# Editing a nanobody against the mosquito protein gSG7

gSG7 is a protein from the saliva of Anopheles mosquitoes. The site studied here lay across its helices, where small and hydrophobic side chains were mixed with charged ones, several of them acidic. The binder was a 125-residue nanobody that met this surface with two loops, CDR1 and CDR3. All structures and changes in binding were computed, with none measured at the bench.

Target sequence: ARKHVQELLKTFRRIDFDETRKSVYLQSAKFGVQSQLREPLTKKVLNYWDDVKLSKTCLDRMVTKVNDVKETFYAGFSYACESHNQYSVDCLEAAKPSYLTALGEIRGETEKCLTTRLK

Starting nanobody: QVQLQESGGGLVQAGGSLRLSCTTSGFTYSNAVISWFRQAPGEEREFVGAIKLADGSTDYADSVKGRFTISRDNAKNTFYLQMNSLKTEDTAVYYCAALILSFLPPGREEFYRYWGQGTQVTVSS

Predicted structure:
Amino acid sequence: ARKHVQELLKTFRRIDFDETRKSVYLQSAKFGVQSQLREPLTKKVLNYWDDVKLSKTCLDRMVTKVNDVKETFYAGFSYACESHNQYSVDCLEAAKPSYLTALGEIRGETEKCLTTRLK
Amino acid sequence: QVQLQESGGGLVQAGGSLRLSCTTSGFTYSNAVISWFRQAPGEEREFVGAIKLADGSTDYADSVKGRFTISRDNAKNTFYLQMNSLKTEDTAVYYCAALILSFLPPGREEFYRYWGQGTQVTVSS
Repeated sequence: ARKHVQELLKTFRRIDFDETRKSVYLQSAKFGVQSQLREPLTKKVLNYWDDVKLSKTCLDRMVTKVNDVKETFYAGFSYACESHNQYSVDCLEAAKPSYLTALGEIRGETEKCLTTRLK
Repeated sequence: QVQLQESGGGLVQAGGSLRLSCTTSGFTYSNAVISWFRQAPGEEREFVGAIKLADGSTDYADSVKGRFTISRDNAKNTFYLQMNSLKTEDTAVYYCAALILSFLPPGREEFYRYWGQGTQVTVSS
């Protein structure tokens, strides 16, 4: 279980945040990944998959989709703030719920993938 | 991987009809938008229409409103562009594309992360 949690954590480091972006975006984007994916998947691995190797295919798909969603979230943040010439938490309001929902859907897909590929 | 593939393009006389299909695979985003864009030779790519997956609502460019209709099949992996009353100016390569967060405006192509390869539609007079 600890070995598989370390593998999962290594996978999450492949989600590459551009640290030159505005901190209000980065905090929200990183918190979403943590709360919607890393924390719940870690609990699943510890509770249900502690002796089973995690499918690399499933984790690679997850990383690809998370990277797509976080870039779309950034585009939405930029669009909202650029239209109002300001960068604030208020710019995120329209985009953030959709971002969190999409991450939750990626988690569900990843859990199904890992369940069907467990050996 | 998310993939989109168009089909149904071809040659049709002005006034005629044609139905394009967009088949999606690997697509899990319930709040996404599926859209059609087109590009005539030497022209910039332009928005044709969109369907929001969450509620089925549609939006169309003024140039095609009333003539083109977007729909989704019951299996929810195929989207159609029904093109009626076709004109020679409708000649273009037609692309389907997916916008994975629906709060973004559907007419701005830079927000679309997934694109099909395109299918040629030629309207002859």

Residues were numbered sequentially along each chain, without an antibody numbering scheme. In the starting model, CDR1 lay against a stretch of the target that included Lys65, Val69, Glu105 and Glu109, while CDR3 reached from target Asp68 to Tyr79 and across to Ser98. Each mutant was made from the best design so far, called the reference, and compared with it.

## The two loops on the helices

The first edit was S30D. Binder Ser30, in CDR1, hydrogen-bonded to target Glu105 through both its backbone and its side chain. With S30D in place, the target was predicted to be engaged far worse than by the reference, and the edit was dropped. The mutant could not be placed on the target with confidence. Charge repulsion was the likely cause, since the edit put a carboxylate where a hydroxyl had been bonding to a glutamate.

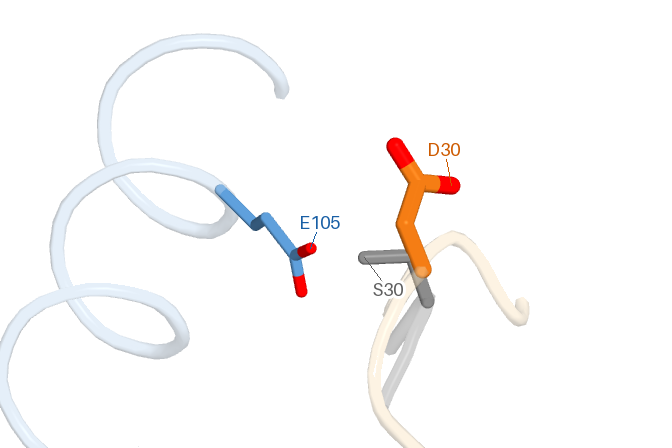
S30D beside target Glu105, with the old side chain in gray, the new one in orange and the target in blue. In every panel, a dashed line is a polar contact in that particular model; the text follows the consensus of the predictions, so the two can differ.

Next came F103Y in CDR3, where binder Phe103 rested on target Gly76, Ala95 and Ser98. Predicted binding was essentially unaffected, so the reference kept its phenylalanine. The tyrosine preserved the same packing and added a hydrogen bond to the backbone of target Phe73. A hydroxyl has to shed water to enter an interface, and the new bond may only have repaid that cost.

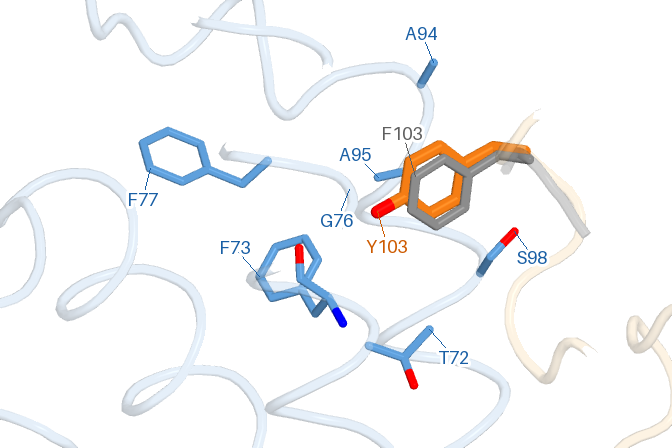
F103Y among target residues including Phe73, Gly76, Ala95 and Ser98.

Back in CDR1, Y29L replaced binder Tyr29, which covered a hydrophobic patch formed by target Val69, Ala102 and Ile106. Going by the prediction, this mutant plausibly bound worse, and it was set aside. No reliable model of the complex emerged. Leucine is hydrophobic too, but it probably lacked the reach and broad face that let the ring span the patch.

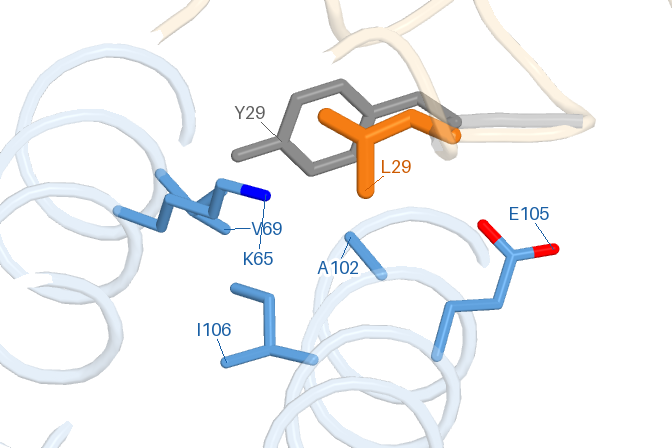
Y29L with target Val69, Ala102, Ile106 and their neighbours.

## The ends of the site, near target Tyr79 and Glu109

R108V changed binder Arg108, a CDR3 residue that only grazed target Tyr79. The valine mutant was a weaker predicted hit than the reference and was not kept. Its position on the target was uncertain, and so faint an original contact did not explain the loss.

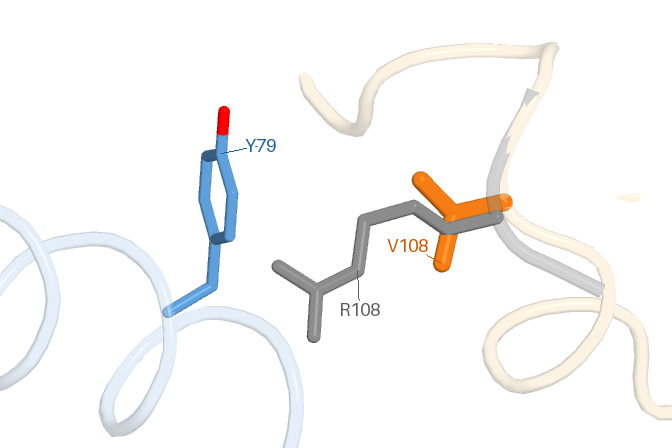
R108V near target Tyr79.

In the same loop, P105L replaced binder Pro105, which sat against target Tyr79. With leucine there, modelled engagement of the target was far poorer, so the proline stayed. The prediction gave no trustworthy arrangement of the two proteins. Proline restricts the backbone and packs well against aromatic rings, and either property might have been missed.

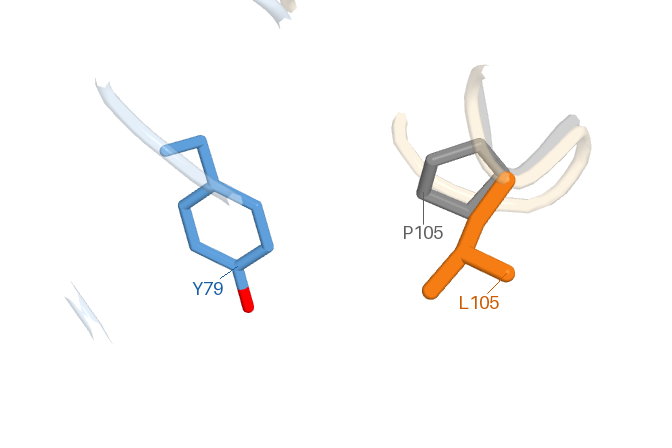
P105L next to target Tyr79.

R108I was examined next, returning to binder Arg108 and its glancing contact with target Tyr79. Computed binding was diminished, and the reference stood. There was no dependable structure to inspect. Isoleucine and valine are both hydrophobic and branch close to the backbone, so they may have disturbed the loop's shape, or the arginine's charge may have mattered.

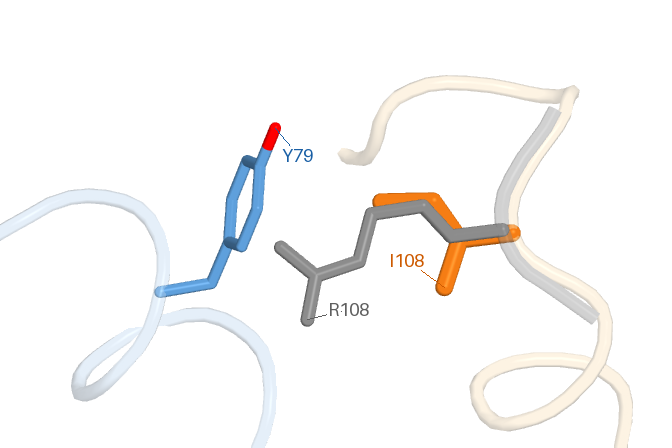
R108I shown with target Tyr79.

At the CDR1 end, T28S removed a methyl group from binder Thr28, which both hydrogen-bonded to target Glu109 and packed against it. The prediction suggested that this mutant bound about the same, and threonine was retained. Serine kept the hydrogen bond but lost the packing, which implied that the methyl group contributed little.

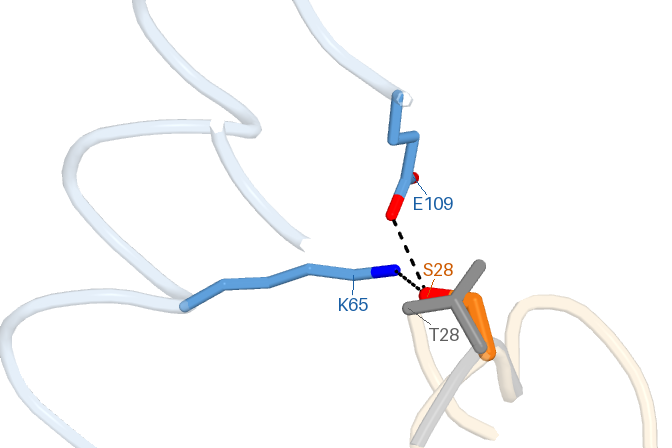
T28S with target Lys65 and Glu109.

P105Y put an aromatic side chain where binder Pro105 had leaned on target Tyr79. This mutant was predicted to be a far weaker hit than the reference and was discarded. It found no convincing fit on the target. With both leucine and tyrosine faring so badly, the position seemed to depend on proline's compact shape or backbone constraint.

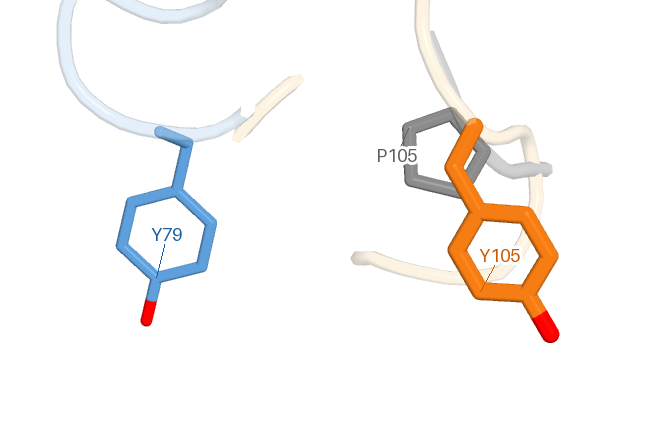
P105Y alongside target Tyr79.

## In and around the hydrophobic contacts

F103W enlarged the ring of binder Phe103, which lay over target Gly76, Ala95 and Ser98. With tryptophan in place, the target was predicted to be engaged less well, and the edit was left behind. The modelled complex was too uncertain to give contacts. Those small target residues probably left room for a single ring, as in phenylalanine or tyrosine, but too little for the wider indole.

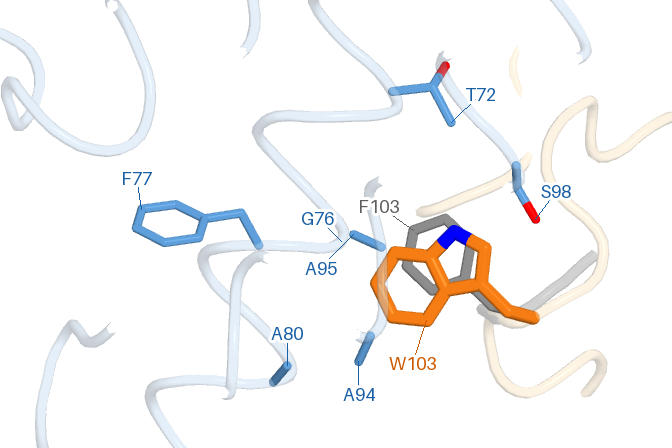
F103W amid target residues including Gly76, Phe77, Ala95 and Ser98.

Y29T then put a short polar side chain in place of binder Tyr29, the ring lying on target Val69, Ala102 and Ile106. Predicted binding was greatly diminished, and the tyrosine stayed. No clear binding arrangement was found. Threonine is smaller and less hydrophobic than leucine, so it presumably covered even less of the patch.

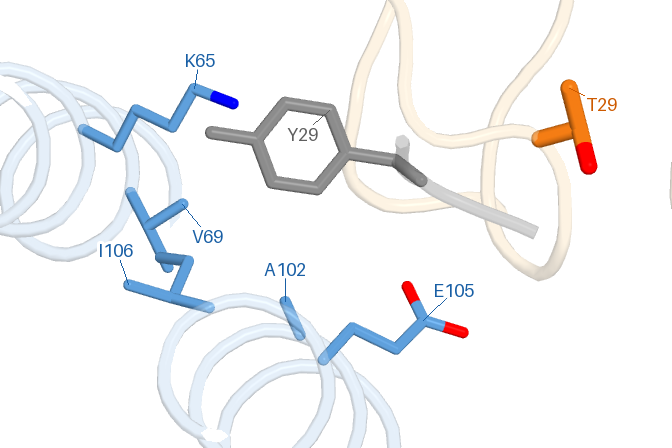
Y29T with target residues including Val69, Ala102 and Ile106.

A32G trimmed binder Ala32, a CDR1 residue with no consistent contact with the target. By the prediction, this mutant plausibly bound far better, and it became the new reference. Gly32 made no lasting contact either, so the contacts did not account for the gain. Losing the methyl group, or gaining glycine's backbone freedom, might have let CDR1 settle more comfortably.

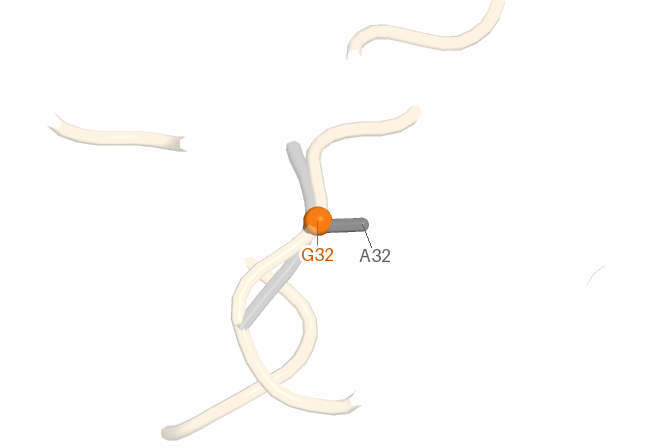
A32G, with no target residue close enough to be drawn.

On that background, L101F altered binder Leu101 in CDR3, which in the new reference touched target Thr72 and Ser98. The mutant was a far stronger predicted hit and took over as the reference, now carrying both A32G and L101F. Phe101 kept the leucine's contacts and also reached target Phe73 and Tyr99. The larger, flat side chain likely filled the space between the helices more fully, with the target's own aromatic rings as partners.

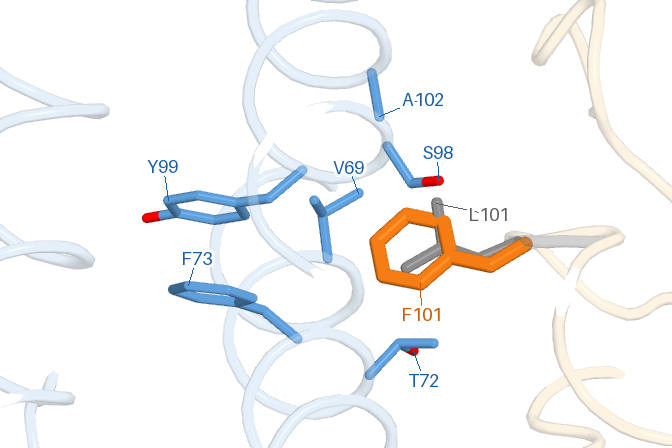
L101F among target residues including Thr72, Phe73, Ser98 and Tyr99.

## Target Asp68, Glu105 and the surface around them

R113N replaced binder Arg113 in CDR3, which lay against target Asp68 and formed a salt bridge with it. With asparagine there, computed engagement was worse than for the reference, so the arginine remained. Asn113 hydrogen-bonded to target Thr72 instead. Elsewhere, binder Ile100 lost its packing against that threonine, and binder Gln1 came to rest on target Arg61. The new contacts apparently could not make up for losing the charge pair and the nearby packing.

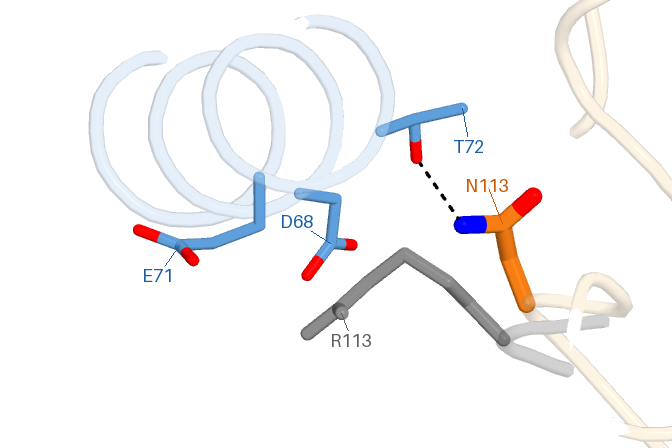
R113N with target Asp68, Glu71 and Thr72.

Y29D was examined next, putting an acid where binder Tyr29 met target Val69, Ala102 and Ile106. Modelled binding fell steeply, and the edit was rejected. The nanobody's placement could not be trusted. Aspartate probably suffered both from leaving the hydrophobic patch uncovered and from bringing a negative charge near target Glu105.

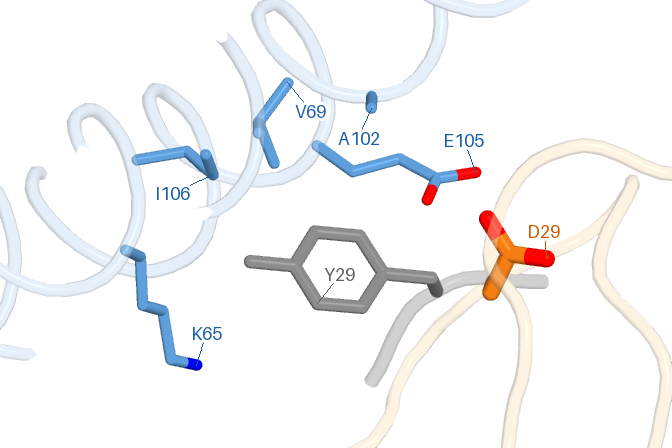
Y29D with target Lys65, Val69, Ala102, Glu105 and Ile106.

F101V shrank binder Phe101, which nestled against target Thr72, Phe73, Ser98 and Tyr99. The prediction indicated that this mutant likely bound worse, and phenylalanine was kept. Valine still touched target Thr72 and Ser98 but fell short of both aromatic residues, much as leucine had just before L101F. That supported the idea that reaching those rings was the source of phenylalanine's advantage.

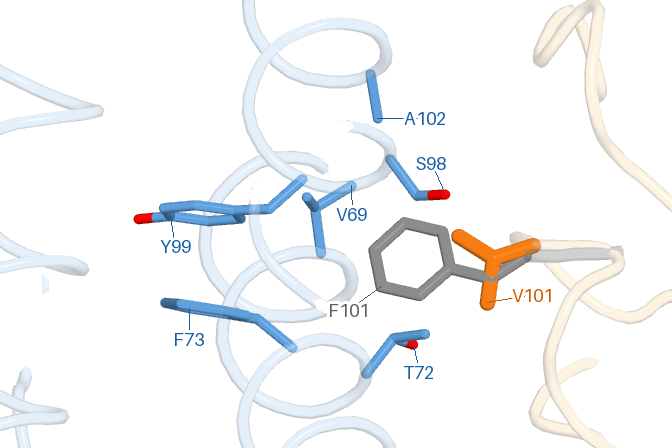
F101V with target residues including Thr72, Phe73, Ser98 and Tyr99.

S30G removed the side chain of binder Ser30, whose hydroxyl and backbone both hydrogen-bonded to target Glu105. The mutant was predicted to be a hit comparable to the reference, which stayed as it was. Gly30 retained the backbone hydrogen bond. The hydroxyl therefore looked dispensable, suggesting that the earlier S30D had suffered from what aspartate added more than from the loss of serine.

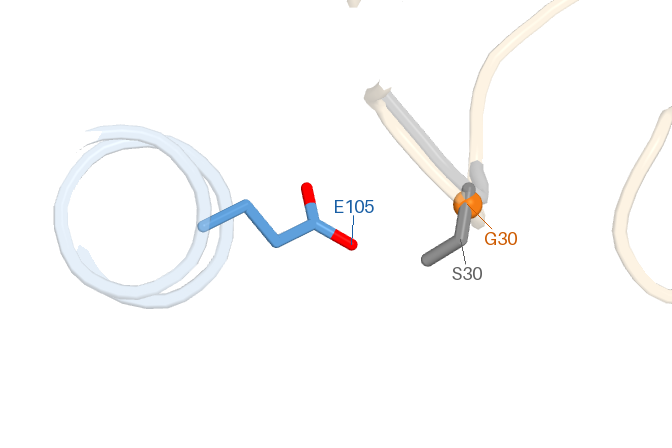
S30G beside target Glu105.

Y29L was then tried in the reference carrying A32G and L101F, where binder Tyr29 still spanned target Val69, Ala102 and Ile106. With leucine in place, the target was predicted to be engaged far worse, and the edit was not adopted. This time the contacts could be read: Leu29 touched only target Ala102. Binder Thr28 also lost a hydrogen bond that it made to target Lys65 in this reference. As inferred earlier, leucine seemed too short for the patch, and the ring may also have helped to position its neighbour.

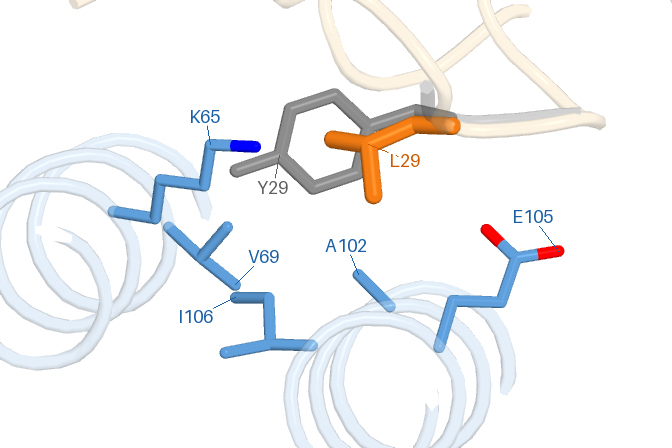
Y29L with target Lys65, Val69, Ala102, Glu105 and Ile106.

## The interface as a whole

The best design overall carried A32G and L101F. It was predicted to bind far better than the starting nanobody, and its interface was modelled with confidence.

Final nanobody: QVQLQESGGGLVQAGGSLRLSCTTSGFTYSNGVISWFRQAPGEEREFVGAIKLADGSTDYADSVKGRFTISRDNAKNTFYLQMNSLKTEDTAVYYCAALIFSFLPPGREEFYRYWGQGTQVTVSS

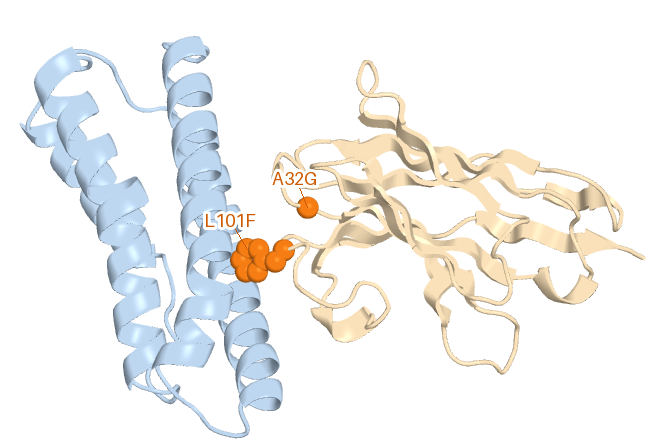
The final complex, with the target in pale blue, the binder in pale orange and the side chains changed by A32G and L101F as orange spheres.

Above all, the predictions favored aromatic rings sized to each patch of the helices. Binder Tyr29 covered target Val69, Ala102 and Ile106, and every smaller replacement tried fared worse. At binder position 101, phenylalanine reached target Phe73 and Tyr99 and outdid both leucine and valine. At binder position 103, a single ring suited the surface over target Gly76, whereas tryptophan was disfavored.

Around those rings, the predictions favored partners for the target's acids. Binder Arg113 paired with target Asp68, serine or threonine at binder position 28 bonded to target Glu109, and the backbone at binder position 30 appeared sufficient for target Glu105. Binder Gly26, Ile100, Leu104, Phe111 and Tyr114 also contacted the target, but their preferences went untested.

The predictions also favored Gly32, Pro105 and Arg108 in the binder, possibly for the sake of loop shape. The edits they argued against were aspartate at binder positions 29 or 30, bulky replacements for Pro105, branched hydrophobic residues in place of Arg108, and trading the Arg113 salt bridge for a neutral hydrogen bond.